# Shaping a minibinder for the thioesterase YbgC

The target is the acyl-CoA thioesterase YbgC from Helicobacter: MRCRVYYEDTDSEGVVYHANYLKYCERARSEFFFKQNVLPENEEGVFVIRSIKADFFTPASLGQVLEIRTQIKELRKVFVVLFQEIYCIQNASLEPMKPFKVFASEIKFGFVNRSTYSPIAIPKLFKELLNAI

The starting design is a minibinder of 91 residues: SLERRILEEKRPEYARAIERLRRRYAPRGIPEHLRALEDLERALEEARDFGELFRRAQSLAQALLGSPGMSVIVYFLYAVNRIYEEAKAEQ

In silico complex, binder last:
């Protein structure tokens, strides 16, 4: 998934505010469901974030194009672990540039009952969509 | 090692990066900023090579996820990586 950095994403220092990297990552992983016209939830349950591990490398700036790369690190009955990286692949000026690493995260999701928040099995359809990543 | 030599050579620049962050954040009067600055000073003082400095700073950012102090750590990490890459290029 690719996106551009806009003014709304930047902070007073002229770079992307660090929390927005998690927003880009969320949009990227949700698209695997939305592409199939599926919500990442159903009547029984919903995914919840259990933990996030984040690493910061070189900041992104206004007008740059980012590429969010997602892969499954672990997929189990009641949880999934994703590894997501963000690279800057183009400057606003369109001059050739060497891609550089901006951000990386490891995110663990549990699938839980909507009412009790107890762990429940990830639906087969959701496992299939995740395995297609 | 290269990473020990780079940290030894560039320690003053890392200290200046912390001092620039102190000048920026200390006037805001937010205690989490000051605690983050103190943690960075300790990390720089105790680290024996660049890799350790980088790992300590990343751990601080992780520990401060969602807190005001996180911004201080993240901007230091950007300085740490930039100074290291410049030093490597000088080799």
């Amino acid at each position: 998934m690719r996106c551009r950095v806009y003014y709304e994403d930047t902070d007073s220092e002229g770079v992307v505010y660090h929390a927005n990297y998690l927003k880009y990552c969320e949009r990227a992983r949700s698209e695997f469901f939305f592409k199939q016209n599926v919500l990442p939830e159903n009547e029984e349950g919903v995914f919840v974030i259990r933990s996030i591990k984040a690493d910061f490398f070189t900041p992104a700036s206004l007008g740059q194009v980012l590429e969010i790369r997602t892969q499954i690190k672990e997929l189990r009955k009641v949880f999934v672990v994703l590894f997501q990286e963000i690279y800057c692949i183009q400057n606003a000026s369109l001059e050739p540039m060497k891609p550089f690493k901006v951000f990386a995260s490891e995110i663990k999701f549990g699938f839980v009952n909507r009412s009790t928040y107890s762990p429940i099995a990830i639906p087969k359809l959701f496992k299939e969509l995740l395995n297609a990543i | 090692s290269l990473e020990r030599r780079i940290l030894e050579e560039k320690r003053p620049e890392y200290a200046r990066a912390i001092e620039r962050l102190r000048r920026r954040y200390a006037p805001r009067g937010i205690p989490e900023h000051l605690r983050a600055l103190e943690d960075l000073e300790r990390a720089l003082e105790e680290a024996r090579d660049f890799g350790e400095l980088f790992r300590r700073a990343q751990s601080l950012a992780q520990a401060l996820l969602g807190s005001p102090g996180m911004s201080v750590i993240v901007y230091f990490l950007y300085a740490v990586n930039r100074i290291y890459e410049e030093a490597k290029a000088e080799q």

The site on the target centres on a strand running from Ser51 through Ile52, Lys53, Ala54 and Asp55 to Phe56, followed by a loop bearing Phe57, Thr58 and Pro59. Nearby are the helical residues His18, Tyr21 and Leu22 and the loop residues Asp11, Glu13, Val15 and Tyr17.

All structures and binding effects here are computed rather than measured, and may be mistaken. Each trial edits the best design so far, called the parent.

## Around the target's strand and the loop beyond it

How does the variant with Tyr78Glu and Asn81Thr fare against the starting design? It is predicted to fare worse, and both edits are dropped. In the binder's fourth helix, an aromatic ring gives way to an acid and an amide to a shorter, branched side chain. Neither design can be placed reliably on the target, so contacts cannot explain the difference.

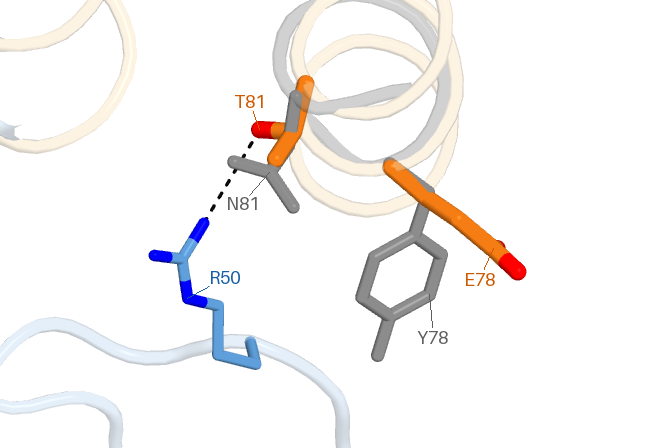
Tyr78Glu and Asn81Thr near target Arg50, with the old binder laid onto the new pose, old side chains in gray, new ones in orange and the target's in blue. In every panel, a dashed line is a polar contact in that particular model; the text goes by what most predictions agree on, which may be fewer bonds.

Can Phe54Lys be made without losing binding? Yes, binding is predicted to improve. The binder now has a defined position, in which Lys54, on its third helix, forms a salt bridge with target Asp55. A positive charge probably helps locate the binder beside this acid in a way phenylalanine cannot. Lys54 is carried forward.

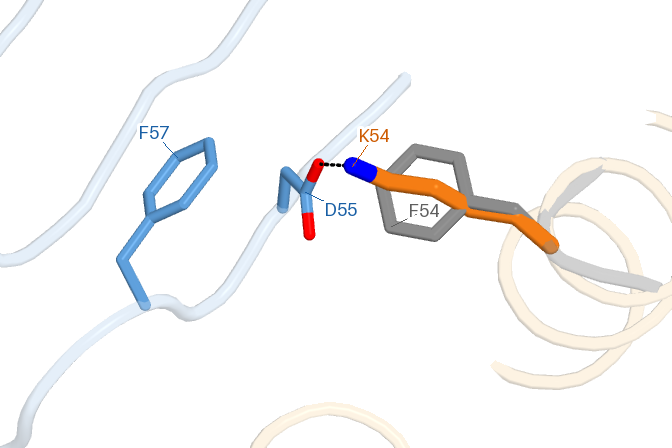
Phe54Lys beside target Asp55 and Phe57, with the old binder laid onto the new pose.

Is Leu77His a favourable change? No, it is predicted to be strongly unfavourable. In the parent, Leu77 on the fourth helix rests against target Phe56, whereas the variant has no dependable placement. Trading a hydrophobic contact for a more polar ring seems too costly in this parent, which stays unchanged.

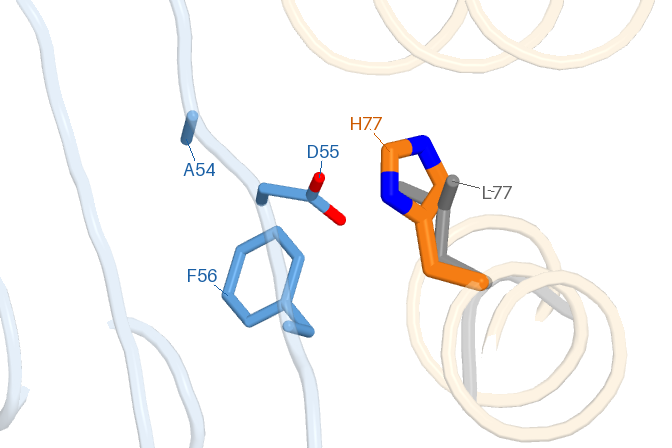
Leu77His with target Ala54, Asp55 and Phe56.

Do Tyr78Glu and Asn81Phe together raise binding? They don't; they lower predicted binding sharply and are discarded. The parent's Tyr78 lies across target Phe56, Phe57, Thr58 and Pro59. Its Asn81 touches target Phe57 and hydrogen bonds to Asp55 and the backbone of Phe56. The variant no longer docks convincingly, and the loss of either the broad ring or the hydrogen bonds could be responsible.

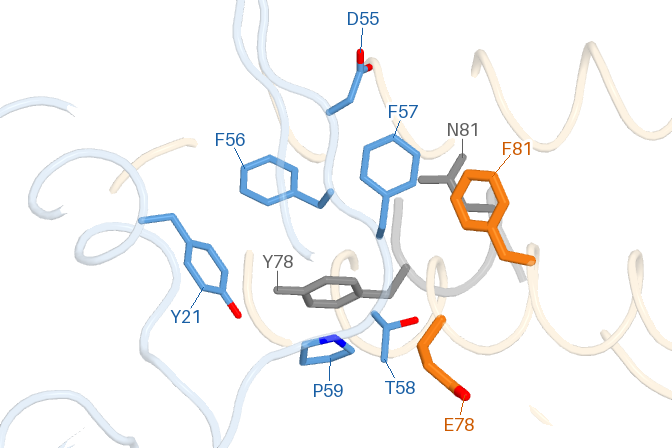
Tyr78Glu and Asn81Phe with target Tyr21 and the stretch from Asp55 to Pro59.

## The target's Leu22 and acidic side chains

How does Leu65Phe compare with the parent? It fares about equally in the prediction. Leu65, in a binder loop, only grazes target Leu22, while the larger phenylalanine settles against it. The closer hydrophobic contact brings no clear benefit, so the parent keeps leucine.

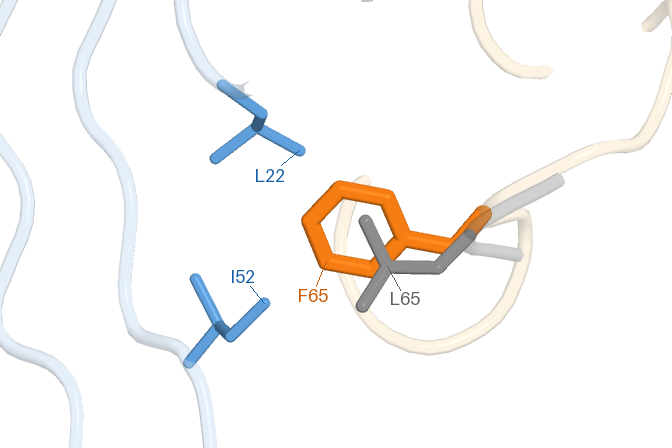
Leu65Phe with target Leu22 and Ile52.

Can Arg24Val and Lys54Asp be introduced without costing binding? No, a steep drop is expected, and neither is kept. Arg24, on the binder's first helix, forms a salt bridge with target Glu13, as Lys54 does with target Asp55. The edits remove both positive charges, and no reliable pose remains. An aspartate facing Asp55 would plausibly be repelled, although its effect cannot be separated from that of losing the arginine.

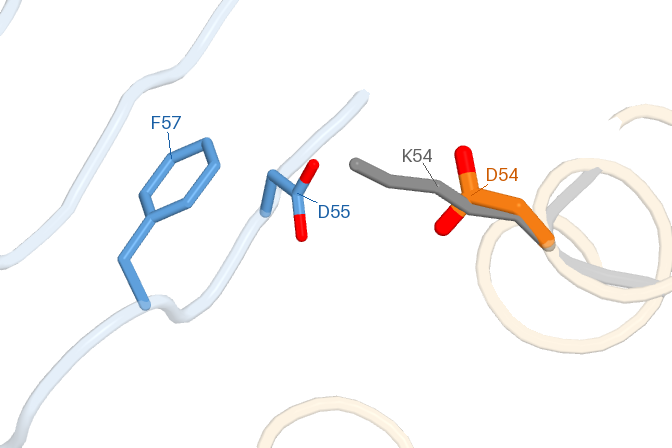
Lys54Asp near target Asp55 and Phe57, with the variant laid onto the parent's pose.

## Facing the target's Ala54, Asp55 and Phe56

Does Leu77Trp count as favourable? No, the prediction is highly unfavourable, and the parent stands. Leucine's contact with target Phe56 gives way to a complex with no settled arrangement. Tryptophan offers plenty of hydrophobic surface, so its bulk or shape may be the difficulty.

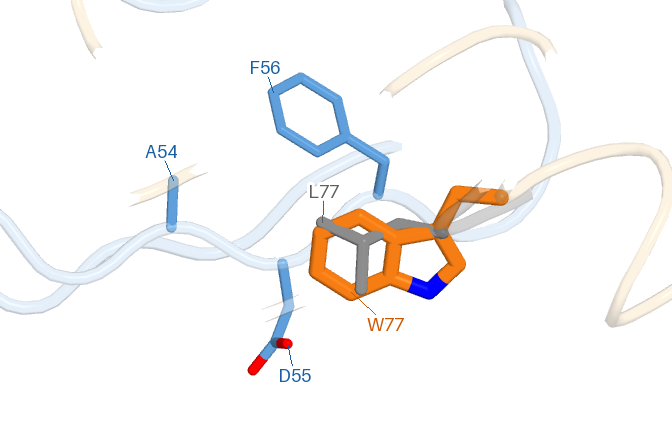
Leu77Trp with target Ala54, Asp55 and Phe56.

Does pairing Gln58Val with Leu77His raise binding? It does, according to the prediction, and the pair joins Lys54 in the new parent. On the third helix, Gln58's hydrogen bond to the backbone of target Ala54 is replaced by Val58 leaning against target Asp55. His77 keeps leucine's contact with target Phe56 and also touches and hydrogen bonds to Asp55. Elsewhere, binder Tyr75 loses contact with target Glu13.

Leu77His alone does far worse, so its effect depends on position 58. Perhaps the smaller valine lets histidine reach Asp55. Gln58Val is not tried alone, leaving its independent value unknown.

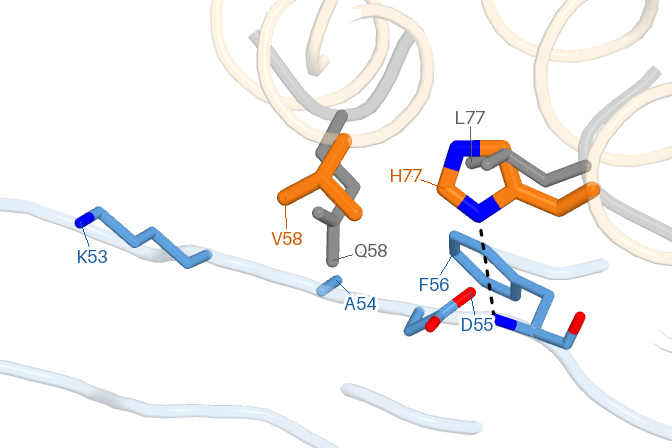
Gln58Val and Leu77His with target Lys53, Ala54, Asp55 and Phe56.

## Along the binder's fourth helix

How does the variant with Tyr75Arg and Tyr78Met fare? It is predicted to fare far worse and is set aside. The parent's Tyr75 hydrogen bonds to target Asp11, and its Tyr78 covers the target from Phe56 to Pro59. With both rings replaced by flexible chains, the binder's position becomes uncertain. Methionine may cover that stretch poorly, but this trial cannot apportion the loss.

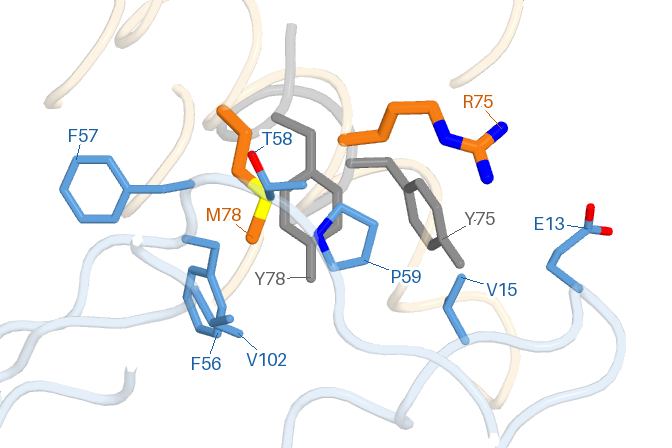
Tyr75Arg and Tyr78Met laid onto the parent's pose, near target Glu13, Val15, Phe56 to Pro59 and Val102.

Can His77Trp be made without sacrificing binding? No, predicted binding falls heavily, so His77 stays. Histidine both hydrogen bonds to target Asp55 and sits against Phe56, while the tryptophan variant finds no convincing fit. Tryptophan does badly here in both parents, which suggests that space is limited.

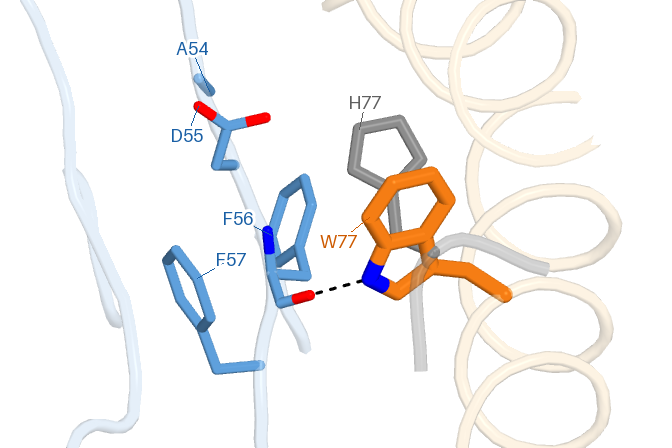
His77Trp with target Ala54, Asp55, Phe56 and Phe57.

Is Tyr75Lys favourable for binding? It is predicted to be neutral, neither helpful nor harmful. Tyrosine's hydrogen bond to target Asp11 is exchanged for a salt bridge from lysine to target Glu13, and binder Arg24 stops resting against Glu13. The gain and losses may simply cancel. The parent retains Tyr75.

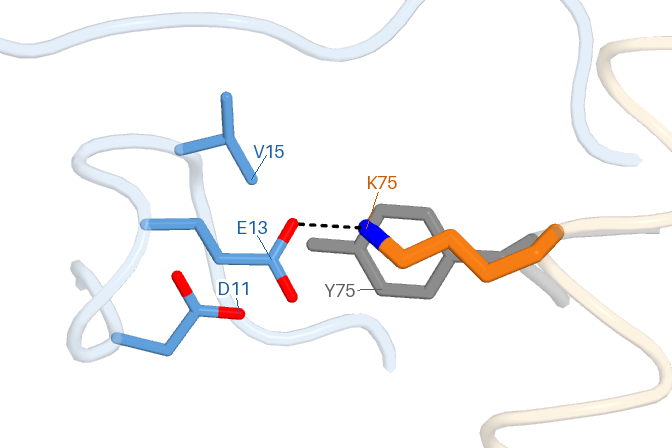
Tyr75Lys with target Asp11, Glu13 and Val15.

Does Tyr78Ile raise binding? It doesn't; it greatly lowers computed binding and is rejected. Tyrosine spans target Phe56, Phe57, Thr58 and Pro59, but with isoleucine there is no trustworthy pose. This edit isolates position 78 and suggests that being hydrophobic is not enough there. A short, branched chain probably cannot match a flat ring against aromatic residues and proline.

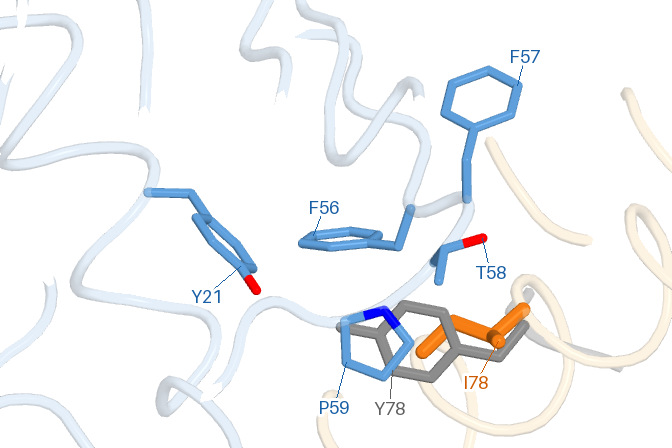
Tyr78Ile laid onto the parent's pose, with target Tyr21 and Phe56 to Pro59.

How do Lys54Tyr and Tyr78Phe together compare with the parent? They fare much worse in the prediction, and neither is carried forward. The first edit removes the charge that pairs with target Asp55. The second keeps the ring that meets target Phe56 to Pro59 but removes its hydroxyl. The variant cannot be placed with confidence, and either change could contribute.

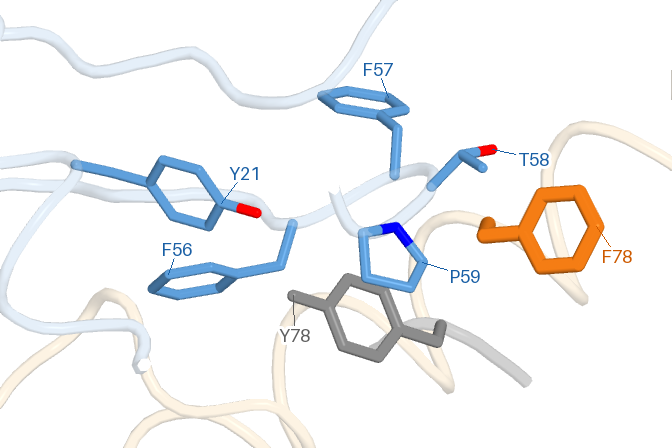
Tyr78Phe with target Tyr21 and Phe56 to Pro59, the variant laid onto the parent's pose.

## From the target's Ile52 to Pro59

Can Gln62Val and Tyr78Phe be combined without losing binding? No, a large loss is predicted, and the parent is unchanged. Gln62, on the third helix, lies against target Ile52, which a shorter valine might not reach. The variant has no clear docking position. Tyr78Phe is shared with the previous trial, raising suspicion about the missing hydroxyl without proving it matters.

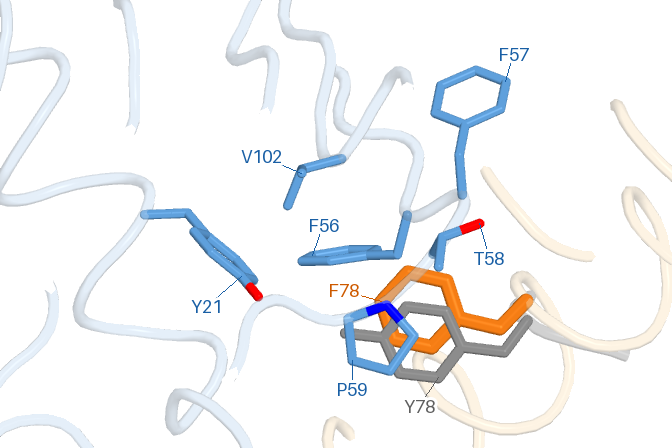
Tyr78Phe laid onto the parent's pose, with target Tyr21, Phe56 to Pro59 and Val102.

Is Leu65Phe with Tyr78Phe a favourable combination? No, it is predicted to be very unfavourable and is dropped. Here a pose survives, and Phe78 touches the same target residues as tyrosine. Binder position 65 shifts from target Ile52 to Leu22, and binder Val58 loses contact with target Asp55. Meanwhile, binder Gln62 gains a hydrogen bond to the backbone of target Ile52, and binder Tyr75 meets target Val15.

These contacts do not readily explain so large a drop. Since Leu65Phe is neutral in an earlier parent, Tyr78Phe is the likelier cause, though it is never tested alone.

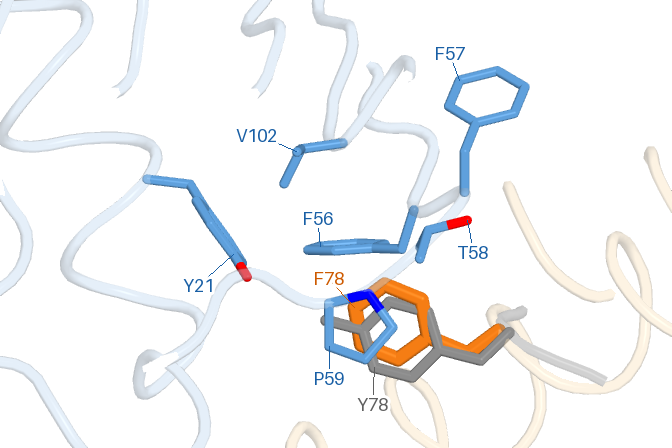
Tyr78Phe among target Tyr21, Phe56, Phe57, Thr58, Pro59 and Val102.

Does His77Arg increase binding? It doesn't; modelled binding falls markedly, and histidine is retained. Arginine could in principle pair with target Asp55, yet the variant has no reliable placement. Histidine's compact ring, which reaches both Asp55 and Phe56 on the target, appears to suit this spot better than a long, charged chain.

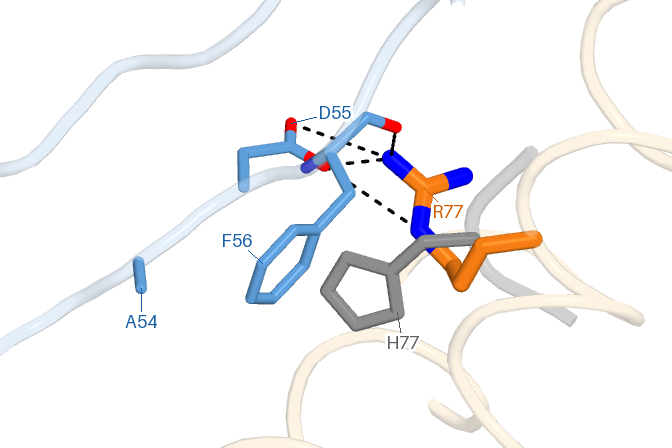
His77Arg with target Ala54, Asp55 and Phe56.

How does the variant with Gln62Arg and Tyr75Val fare? It is expected to fare far worse than the parent, which stays. Gln62's contact with target Ile52 and Tyr75's hydrogen bond to target Asp11 give way to an unresolved complex. Lysine is tolerated at binder position 75, so losing that bond alone seems an insufficient explanation. Arginine near target Lys53 might be repelled, or valine might weaken the binder's helix.

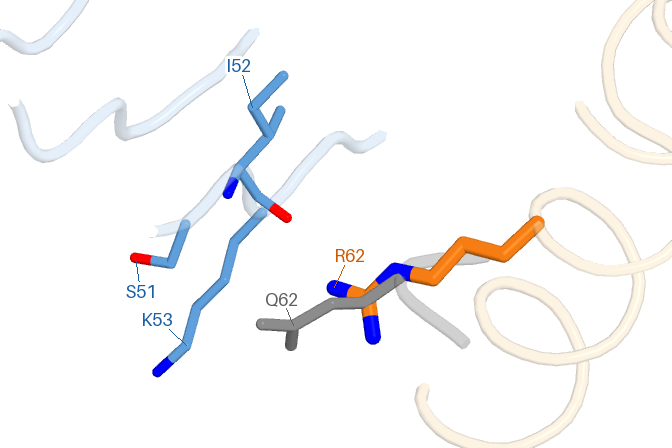
Gln62Arg laid onto the parent's pose, with target Ser51, Ile52 and Lys53.

## Where the target's helix meets its strand

Can Leu40Ile and Leu65Met be made without giving up binding? Yes, binding is predicted to improve, and both edits enter the parent. Position 40, on the binder's second helix, makes no lasting target contact before or after. In the loop, Leu65 touches target Ile52, whereas Met65 reaches both Ile52 and Leu22. Binder Gln62 loosens from target Ile52, and binder Tyr75 loses its bond to target Asp11.

Flexible methionine may bridge this hydrophobic patch better than leucine or phenylalanine, but an internal effect of Ile40 cannot be excluded.

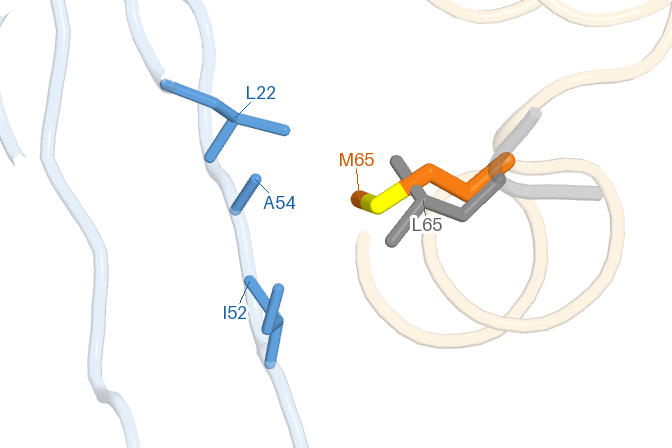
Leu65Met with target Leu22, Ile52 and Ala54.

Are Gln62Glu and Val74Ala favourable together? They are neutral in the prediction and are not adopted. Gln62 only brushes target Ser51, Ile52 and Lys53, while Glu62 rests against Lys53. On the fourth helix, Ala74 keeps valine's contacts with target His18 and Phe56. Binder Tyr75 regains its bond to target Asp11 and touches Glu13, but binder Arg24 loses its salt bridge to Glu13. These changes may offset one another.

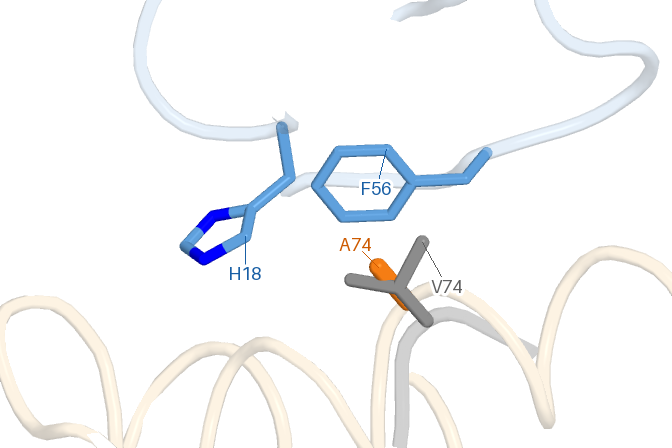
Val74Ala with target His18 and Phe56.

## The interface as a whole

The best design carries Leu40Ile, Phe54Lys, Gln58Val, Leu65Met and Leu77His. It is predicted to fare far better than the start, with a confidently modelled interface.

Its sequence is: SLERRILEEKRPEYARAIERLRRRYAPRGIPEHLRALEDIERALEEARDFGELKRRAVSLAQALMGSPGMSVIVYFHYAVNRIYEEAKAEQ

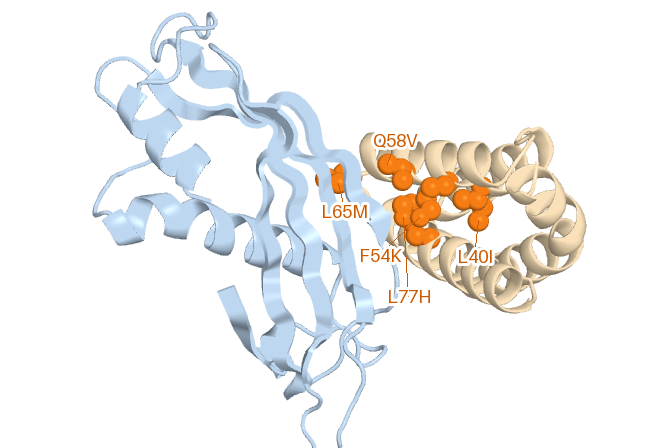
The whole final complex, with the target in pale blue, the binder in pale orange and side chains that differ from the start as orange spheres.

The predictions favour a binder that surrounds target Asp55 with complementary partners: a positive lysine at 54 and hydrogen bonds from His77 and Asn81, both of which also bond to the backbone of target Phe56. Histidine at 77 is favoured with valine at 58, but not with the original glutamine there.

Around this polar centre, they favour well-fitted hydrophobic contacts. Binder Tyr78 covers target Phe56 to Pro59, binder Met70 and Val74 meet target His18 and Phe56, and binder Met65 spans target Leu22 and Ile52. Contacts with the target's acidic Asp11 and Glu13, including the salt bridge from binder Arg24, appear more interchangeable.

The predictions argue against tryptophan or arginine at binder position 77 and, on the evidence of paired edits, against giving up the positive charge at 54. They also favour keeping Tyr78, since every variant that replaces it fares worse, even with phenylalanine.